Client: Here is the target, a DUF6795 domain-containing protein from Shewanella: MRKLLSLFSKRTKVEIFPATAGRLCLHNQPVKGLQIRRGFYHVSVAKEGVWEQTTTDINGRFYFSEHCIQSVLPAHQLDNAITHQIIEVADNRFIEYHDRYLWSAKSIGRSHISHFQQRLGMLDGDLNQQQQRHNIIGDDGQILVVDSLCHWPMFTIQEANQQRANAVVQV

And here is the starting design, an 82-residue minibinder: SEKRAALSSHLASMDQSASIRYAKFIMKVQASGEKLSLEEKIEQLRAEYRKAQGTSEEAEETAREFDRALELRNAYQEELRQ

Here is the predicted structure of the unmutated complex.
């Protein structure tokens, strides 16, 4: 009885995004005043999609603060919940780039977000680039898939080696 | 709950692109200020989505995955209303 009452009175912090930042160019020139939106959908907690918008500065840089929500659900019900994360261009001057994501990912549970933190702090890219699929190793060896036009040179060699190791099940 | 777990499992198994399209459609429906109920808005968007998909085998499989996600979501949402 007391354990059940404690569960009903508790709230669980659900991390959705770490602080998010990057720099955007078009044909190697910073894009000033570009409207960017960051959104999420959580399968269990938030019933409405939430979009936050920002604008790039003169150097093409943008920033979003950390975002968390509160849940009355027990932690074990949150540990297998899906969160969709989306960061994209939301500027009518650049309609041809709207389906090329700066960030598109699914995460499972509350701990997968920490594996995205470094990349989400360095969303550096050129809008003329094609998005690519990145595989990130999560807890317990899970593969976390991110689609993005951004790139992270400091992780490229490590990612290639991990992807080769994960994909090698050949004779 | 089993309904929530089924929805999460299905969303986890969907192709990344299809899953993100599903999430964006739900977010669009939820953000709408129209007078239709949430269920009616979803049904309208589902009809528009299927009309736009065309008839290729790949497009039909994507539409079935999308519809399955909506079915599981509706079942979970009904559980929450109770």
């Amino acid at each position: 009885m007391r354990k059940l009452l404690s569960l009903f009175s508790k709230r669980t912090k659900v991390e959705i995004f770490p602080a998010t930042a990057g720099r955007l160019c078009l044909h190697n020139q910073p894009v000033k005043g570009l409207q960017i939106r960051r959104g999420f959908y959580h399968v269990s907690v938030a019933k409405e999609g939430v979009w936050e918008q920002t604008t790039t500065d003169i150097n093409g840089r943008f920033y979003f603060s950390e975002h968390c929500i509160q849940s009355v659900l027990p932690a074990h019900q949150l540990d297998n919940a899906i969160t969709h994360q989306i960061i994209e261009v939301a500027d009518n001057r650049f309609i041809e780039y709207h389906d090329r994501y700066l960030w598109s990912a699914k995460s499972i549970g509350r701990s997968h977000i920490s594996h995205f933190q470094q990349r989400l702090g360095m969303l550096d890219g050129d809008l003329n680039q094609q998005q690519q699929r990145h595989n990130i190793i999560g807890d317990d060896g899970q593969i976390l898939v991110v689609d993005s036009l951004c790139h992270w040179p400091m992780f490229t060699i490590q990612e290639a080696n991990q992807q080769r190791a994960n994909a090698v099940v050949q004779v | 709950s089993e309904k929530r777990a089924a929805l999460s499992s299905h969303l986890a198994s969907m192709d990344q692109s299809a899953s993100i399209r599903y999430a964006k459609f739900i977010m669009k429906v939820q953000a709408s200020g129209e007078k239709l109920s949430l269920e009616e808005k979803i049904e309208q968007l589902r009809a528009e989505y299927r009309k736009a998909q065309g008839t290729s085998e790949e497009a039909e499989e994507t539409a079935r995955e999308f519809d399955r996600a909506l079915e599981l979501r509706n079942a979970y949402q009904e559980e929450l209303r109770q």

Where does it sit?

Consultant: Its second helix lies across the target's strands, meeting Tyr41, Trp51, His84 and Ile86, while its first helix and the following loop reach the target's Gln77, Lys106 and Arg133. All structures and effects on binding here are computed predictions, not measurements.

Client: Is the variant with Glu43 to Ala and Arg73 to Tyr an improvement over the start?

Consultant: Yes, a predicted improvement, and it becomes the parent, the design we build on. Position 43, in helix 3, makes no steady contact, and position 73, in helix 4, only grazes target Tyr41 before and after. The effect may be indirect: binder Tyr22 now packs against and hydrogen-bonds to Tyr41, although contacts with target Gln77 and Ile82 disappear.

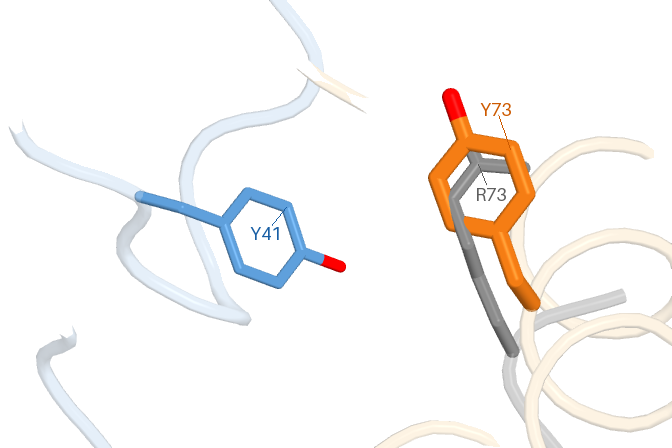
Arg73 to Tyr beside target Tyr41, with the old side chain gray, the new one orange and the target blue. Only one of the repeated predictions is pictured each time, with dashes for its possible hydrogen bonds; the text goes by what most predictions agree on, which may be fewer bonds.

Client: Can Ser19 to Ala, Ile20 to Pro and Lys24 to Arg out-bind the parent?

Consultant: No, the variant is predicted to fall far short, with no reliable pose. In the parent's helix 2, Ser19 hydrogen-bonds to target His84, Ile20 rests on His84, Ile86 and Tyr101, and Lys24 pairs with Glu88. Proline could disrupt this helix, though its share is not isolated.

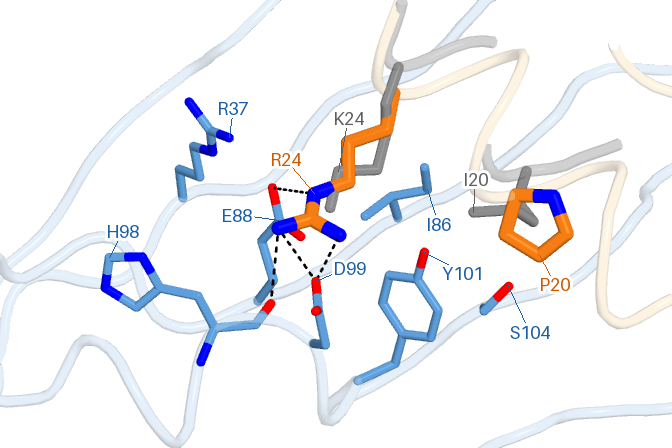
Lys24 to Arg and Ile20 to Pro, with target Arg37, Ile86, Glu88 and Tyr101.

Client: How do Arg4 to Met and Gln16 to Asn affect the bound state?

Consultant: It is predicted to be destabilised. Met4, in helix 1, packs against target Val43 and Gln77, which arginine only brushed. But the shorter Asn16, in helix 2, keeps only packing on target Val145, losing glutamine's backbone hydrogen bonds to Ser104 and Val145. Binder Tyr22 also loses its hydrogen bond.

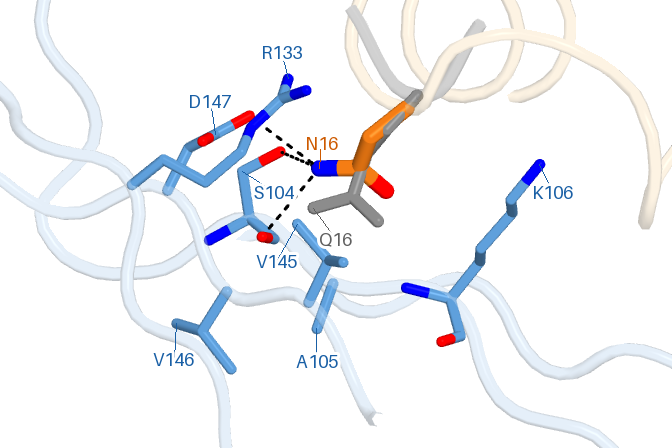
Gln16 to Asn, with target Ser104, Lys106, Val145 and Asp147.

Client: Do Arg4 to Phe, Asp15 to Ile and Gln30 to Ile hurt or help?

Consultant: They hurt predicted binding badly, leaving the placement uncertain. Isoleucine cannot reproduce the salt bridge from loop residue Asp15 to target Arg133. That is one possible cause, but Gln30, which leans on target Lys47, changes too, as does position 4.

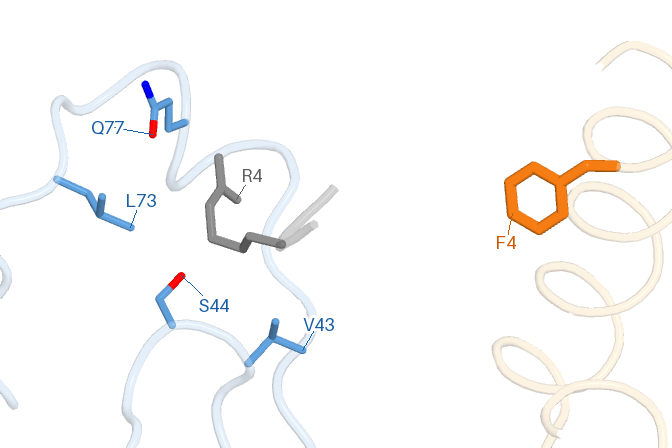
Arg4 to Phe laid onto the parent's pose, near target Val43, Leu73 and Gln77.

Client: Is Met14 to Ile with Ala23 to Asn and Met27 to Arg an improvement?

Consultant: No, a large predicted step backward, without a trustworthy pose. Met14 bonds to target Lys106 through its backbone, so I suspect the helix 2 mutations more. Ala23 fits against target Tyr41 and His84, and Met27 covers Gly39, Phe40, Tyr41, Gly49 and Trp51. Polar replacements probably suit that largely nonpolar surface poorly.

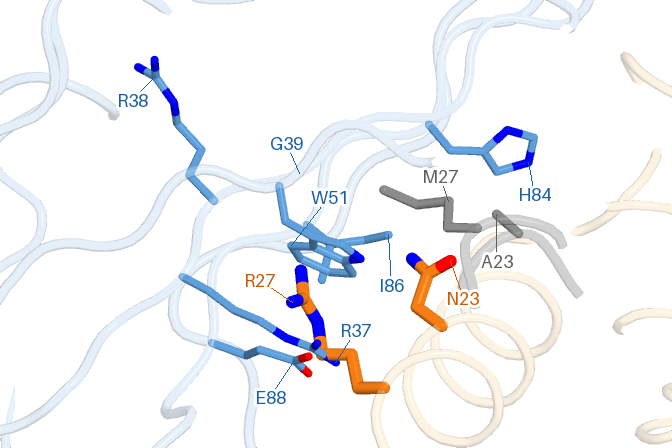
Met27 to Arg and Ala23 to Asn laid onto the parent's pose, with target Arg37, Gly39, Trp51 and His84.

Client: Can Arg4 to Lys, Lys24 to Thr and Gln30 to Asn beat the parent?

Consultant: No, they fall well short in the prediction. Lys4 gains contacts with target Val43 and Ser44, but Asn30 hardly reaches Lys47. Thr24 keeps the hydrogen bond to target Tyr101 while losing the Glu88 salt bridge and packing on Ile86 and Tyr101. Those losses may outweigh escaping the like charge of target Arg37.

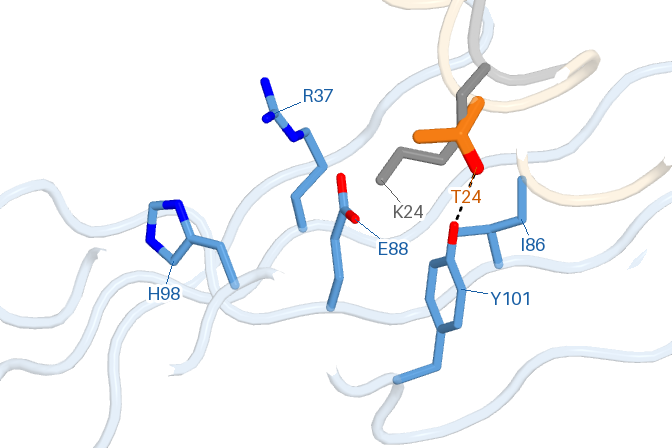
Lys24 to Thr, with target Arg37, Ile86, Glu88 and Tyr101.

Client: What do Leu7 to Ala, Ala12 to Ile and Ile20 to Leu do to the bound state?

Consultant: They are expected to destabilise it greatly, and no dependable pose emerges. Alanine offers less surface than Leu7 for target Val43, while beta-branched isoleucine might disturb helix 1 where Ala12's backbone bonds to target Lys106. Leucine also reshapes position 20, so the blame cannot be assigned.

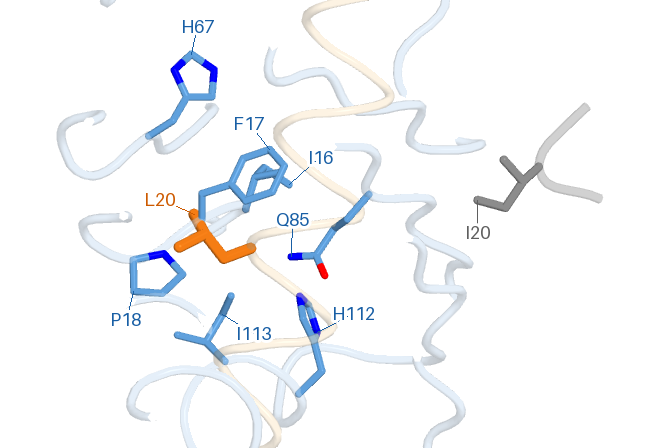
Ile20 to Leu laid onto the parent's pose, with target Ile16, Phe17, Pro18 and Gln85.

Client: Do Leu7 to Glu, Ile20 to Val and Tyr22 to His help or hurt?

Consultant: They hurt heavily in the prediction, and the binder has no clear placement. A charge replaces the leucine against target Val43, valine shortens position 20, and histidine replaces the tyrosine that holds target Tyr41. Each could cost nonpolar contact.

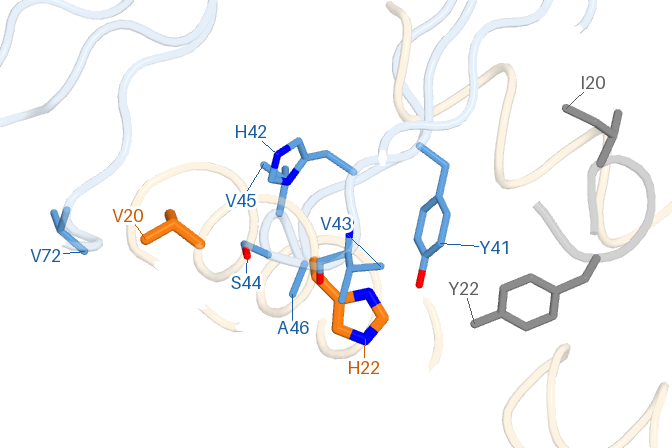
Ile20 to Val and Tyr22 to His laid onto the parent's pose, with target Tyr41, His42 and Val43.

Client: Does Ser17 to Glu with Met27 to Ser improve on the parent?

Consultant: No, predicted binding is much worse, with no convincing pose. Ser17, in helix 2, only skims target Arg133. The likelier problem is that serine is too small and polar to replace methionine between target Tyr41 and Trp51.

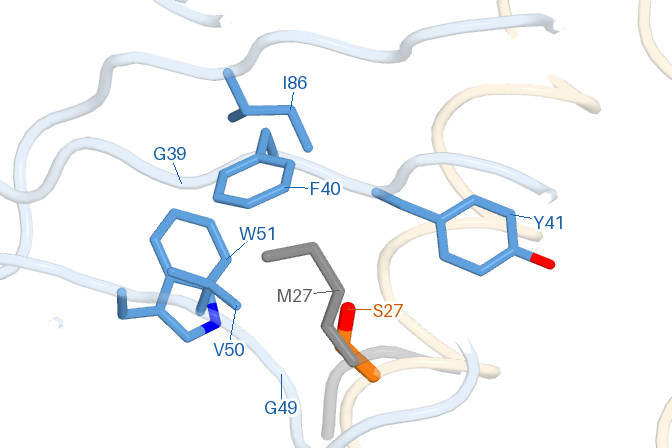
Met27 to Ser laid onto the parent's pose, with target Gly39, Tyr41 and Trp51.

Client: Can Ala12 to Trp, Met27 to Thr and Tyr76 to Leu out-bind the parent?

Consultant: No, they are predicted to lag far behind, and the pose is unresolved. Tyr76, in helix 4, scarcely meets target Val43 and Ser44. Tryptophan may crowd the area around target Lys106, and threonine lacks methionine's reach.

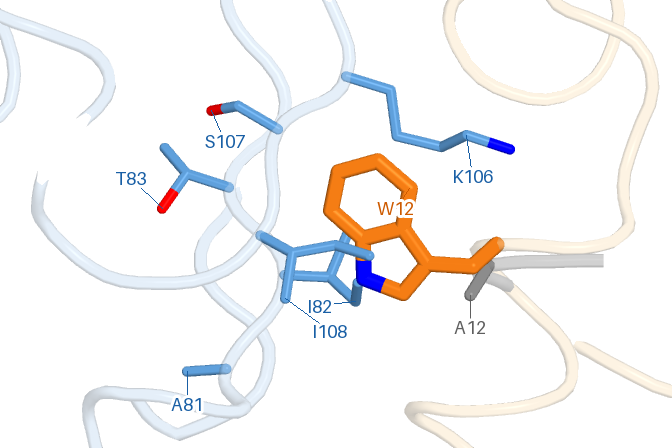
Ala12 to Trp laid onto the parent's pose, with target Ile82, Lys106 and Ile108.

Client: How would you characterise the impact of Lys24 to His, Met27 to Asp and Tyr76 to Phe?

Consultant: The modelled bound state is strongly destabilised, with no settled arrangement. Histidine is shorter than lysine and mostly uncharged, a poor partner for target Glu88. Aspartate would bring a charge against the target's aromatic patch. Either probably matters more than peripheral position 76.

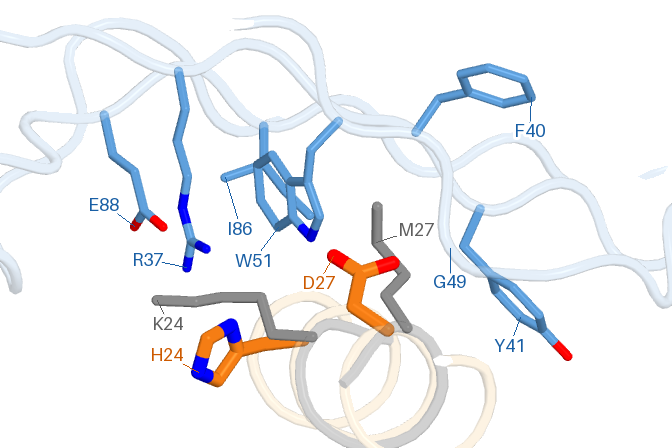
Met27 to Asp and Lys24 to His laid onto the parent's pose, with target Tyr41, Trp51 and Glu88.

Client: Do Arg4 to Ser and Met27 to Val hurt or help?

Consultant: They hurt predicted binding severely, and no pose is credible. Arg4 has only glancing contacts, which points toward position 27. Valine is nonpolar but short and branched, so greasiness alone seems insufficient to span target Gly39 and Trp51.

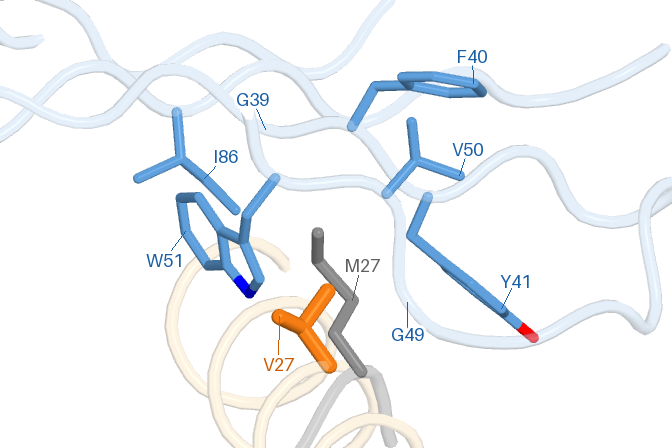
Met27 to Val laid onto the parent's pose, with target Gly39, Tyr41 and Trp51.

Client: Is Leu7 to Met with Ala23 to Phe an improvement?

Consultant: No, a major predicted setback, with the binding mode in doubt. Methionine is a mild change beside target Val43. More plausibly, a phenyl ring cannot fit where Ala23 nestles against target Tyr41 and His84.

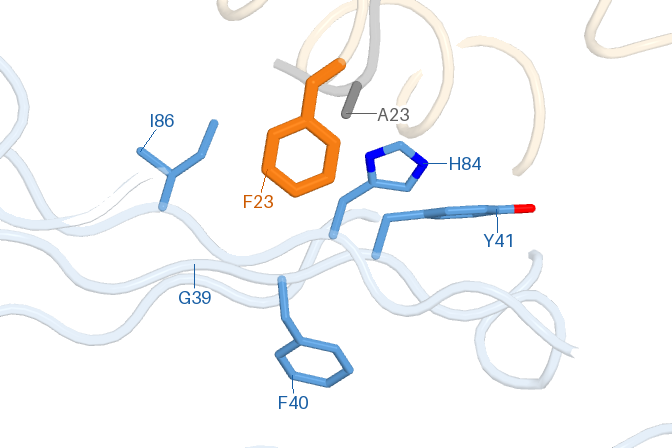
Ala23 to Phe, with target Tyr41, His84 and Ile86.

Client: Can Lys24 to His with Met27 to Tyr outdo the parent?

Consultant: No, it falls far short in the prediction and finds no firm placement. A rigid tyrosine may not follow the surface around target Trp51 as flexible methionine does, but histidine also puts the salt bridge to target Glu88 at risk.

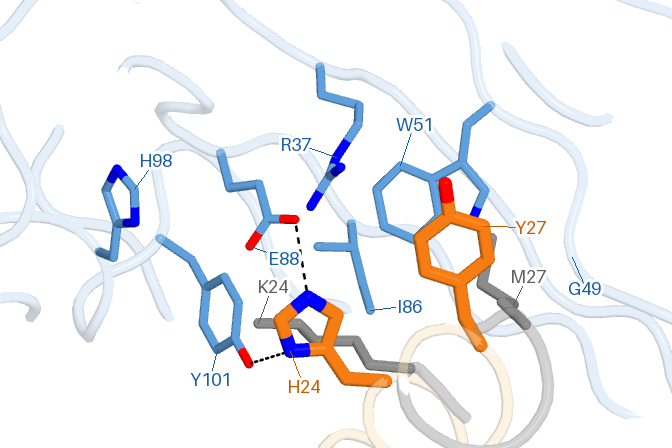
Lys24 to His and Met27 to Tyr, with target Trp51, Glu88 and Tyr101.

Client: What is the impact of Ile20 to Leu and Tyr73 to Phe?

Consultant: The bound state is predicted to be less stable. Position 73 still just grazes target Tyr41. Leu20 keeps target Ile86 and Tyr101 but loses His84, and binder Leu11, Gln16 and Lys24 also shed packing. Isoleucine's shape, beyond its size, seems to matter.

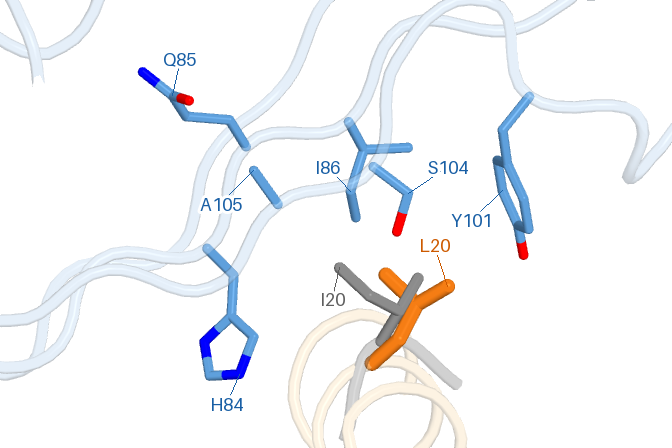
Ile20 to Leu, with target His84, Ile86 and Tyr101.

Client: Do Arg4 to Met, Ala5 to Gln and Gln16 to Asn hurt or help?

Consultant: They help predicted binding, and this variant becomes the parent. Met4 packs on target Val43, Gln77 and Ala81. Asn16 hydrogen-bonds to target Asp147 and the backbones of Ser104 and Lys106, and binder Ser8 gains a bond to the backbone of target Asn80. Binder Leu7, Leu11 and Tyr22 each give up a contact.

Without Gln5, the same Met4 and Asn16 do worse than their parent, so Gln5 makes the difference in this combination. It only brushes target Asn80, which does not explain the gain; it may reposition helix 1.

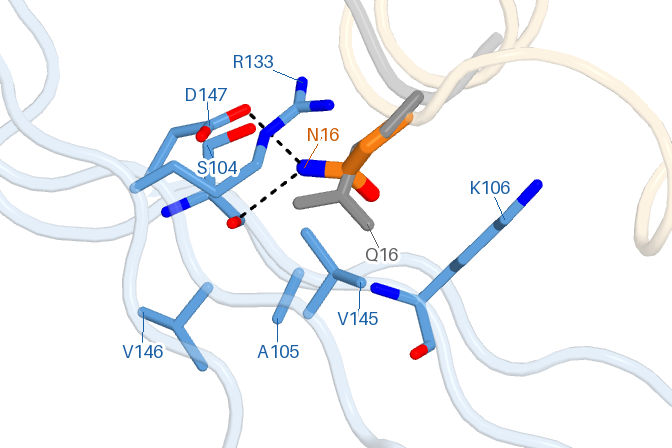
Gln16 to Asn, with target Ser104, Lys106, Val145 and Asp147.

Client: Is Met4 to Leu with Ser13 to Ile an improvement over this parent?

Consultant: No, a predicted step backward. Leu4 keeps target Val43 and Gln77 but trades Ala81 for Leu73, while position 13, in helix 1, only skims target Lys106 either way. Binder Ala23 loses target Tyr41, though Leu11 and Tyr22 gain His84. These shifts reveal no clear cause.

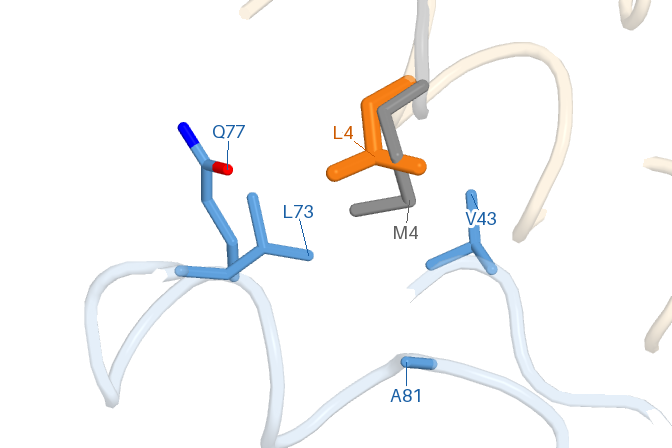
Met4 to Leu, with target Val43, Leu73, Gln77 and Ala81.

Client: Which design comes out best?

Consultant: The one carrying Arg4 to Met, Ala5 to Gln, Gln16 to Asn, Glu43 to Ala and Arg73 to Tyr. It is predicted to bind far better than the start, with a confidently modelled interface. Its sequence is: SEKMQALSSHLASMDNSASIRYAKFIMKVQASGEKLSLEEKIAQLRAEYRKAQGTSEEAEETAREFDRALELYNAYQEELRQ

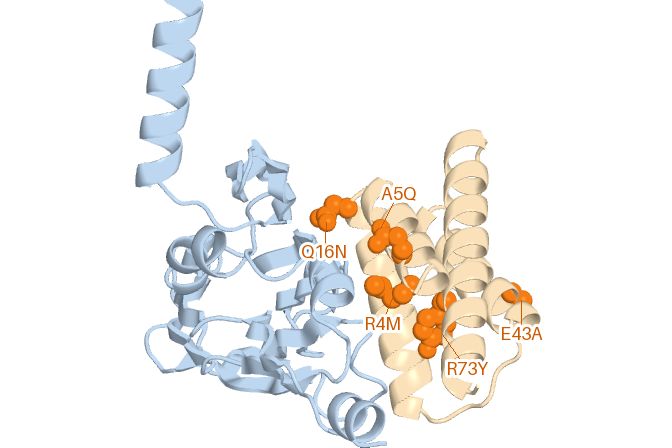
The final complex, with the target pale blue, the binder pale orange and side chains that differ from the start as orange spheres.

Client: So what does this target want from a binder?

Consultant: The predictions favor an intact helix 2: flexible, nonpolar Met27 against target Tyr41 and Trp51, small Ala23 beside Tyr41 and His84, branched Ile20 on His84, Ile86 and Tyr101, and long, positive Lys24 reaching Glu88. Around that core, they favor acidic Asp15 for target Arg133, binder backbone hydrogen bonds to target Lys106, and Met4 with Asn16 when Gln5 accompanies them.

They disfavor proline in helix 2, bulk at 23, shorter side chains at 24, and short, charged or aromatic ones at 27. Since the mutations come in groups, these preferences for single positions remain inferences.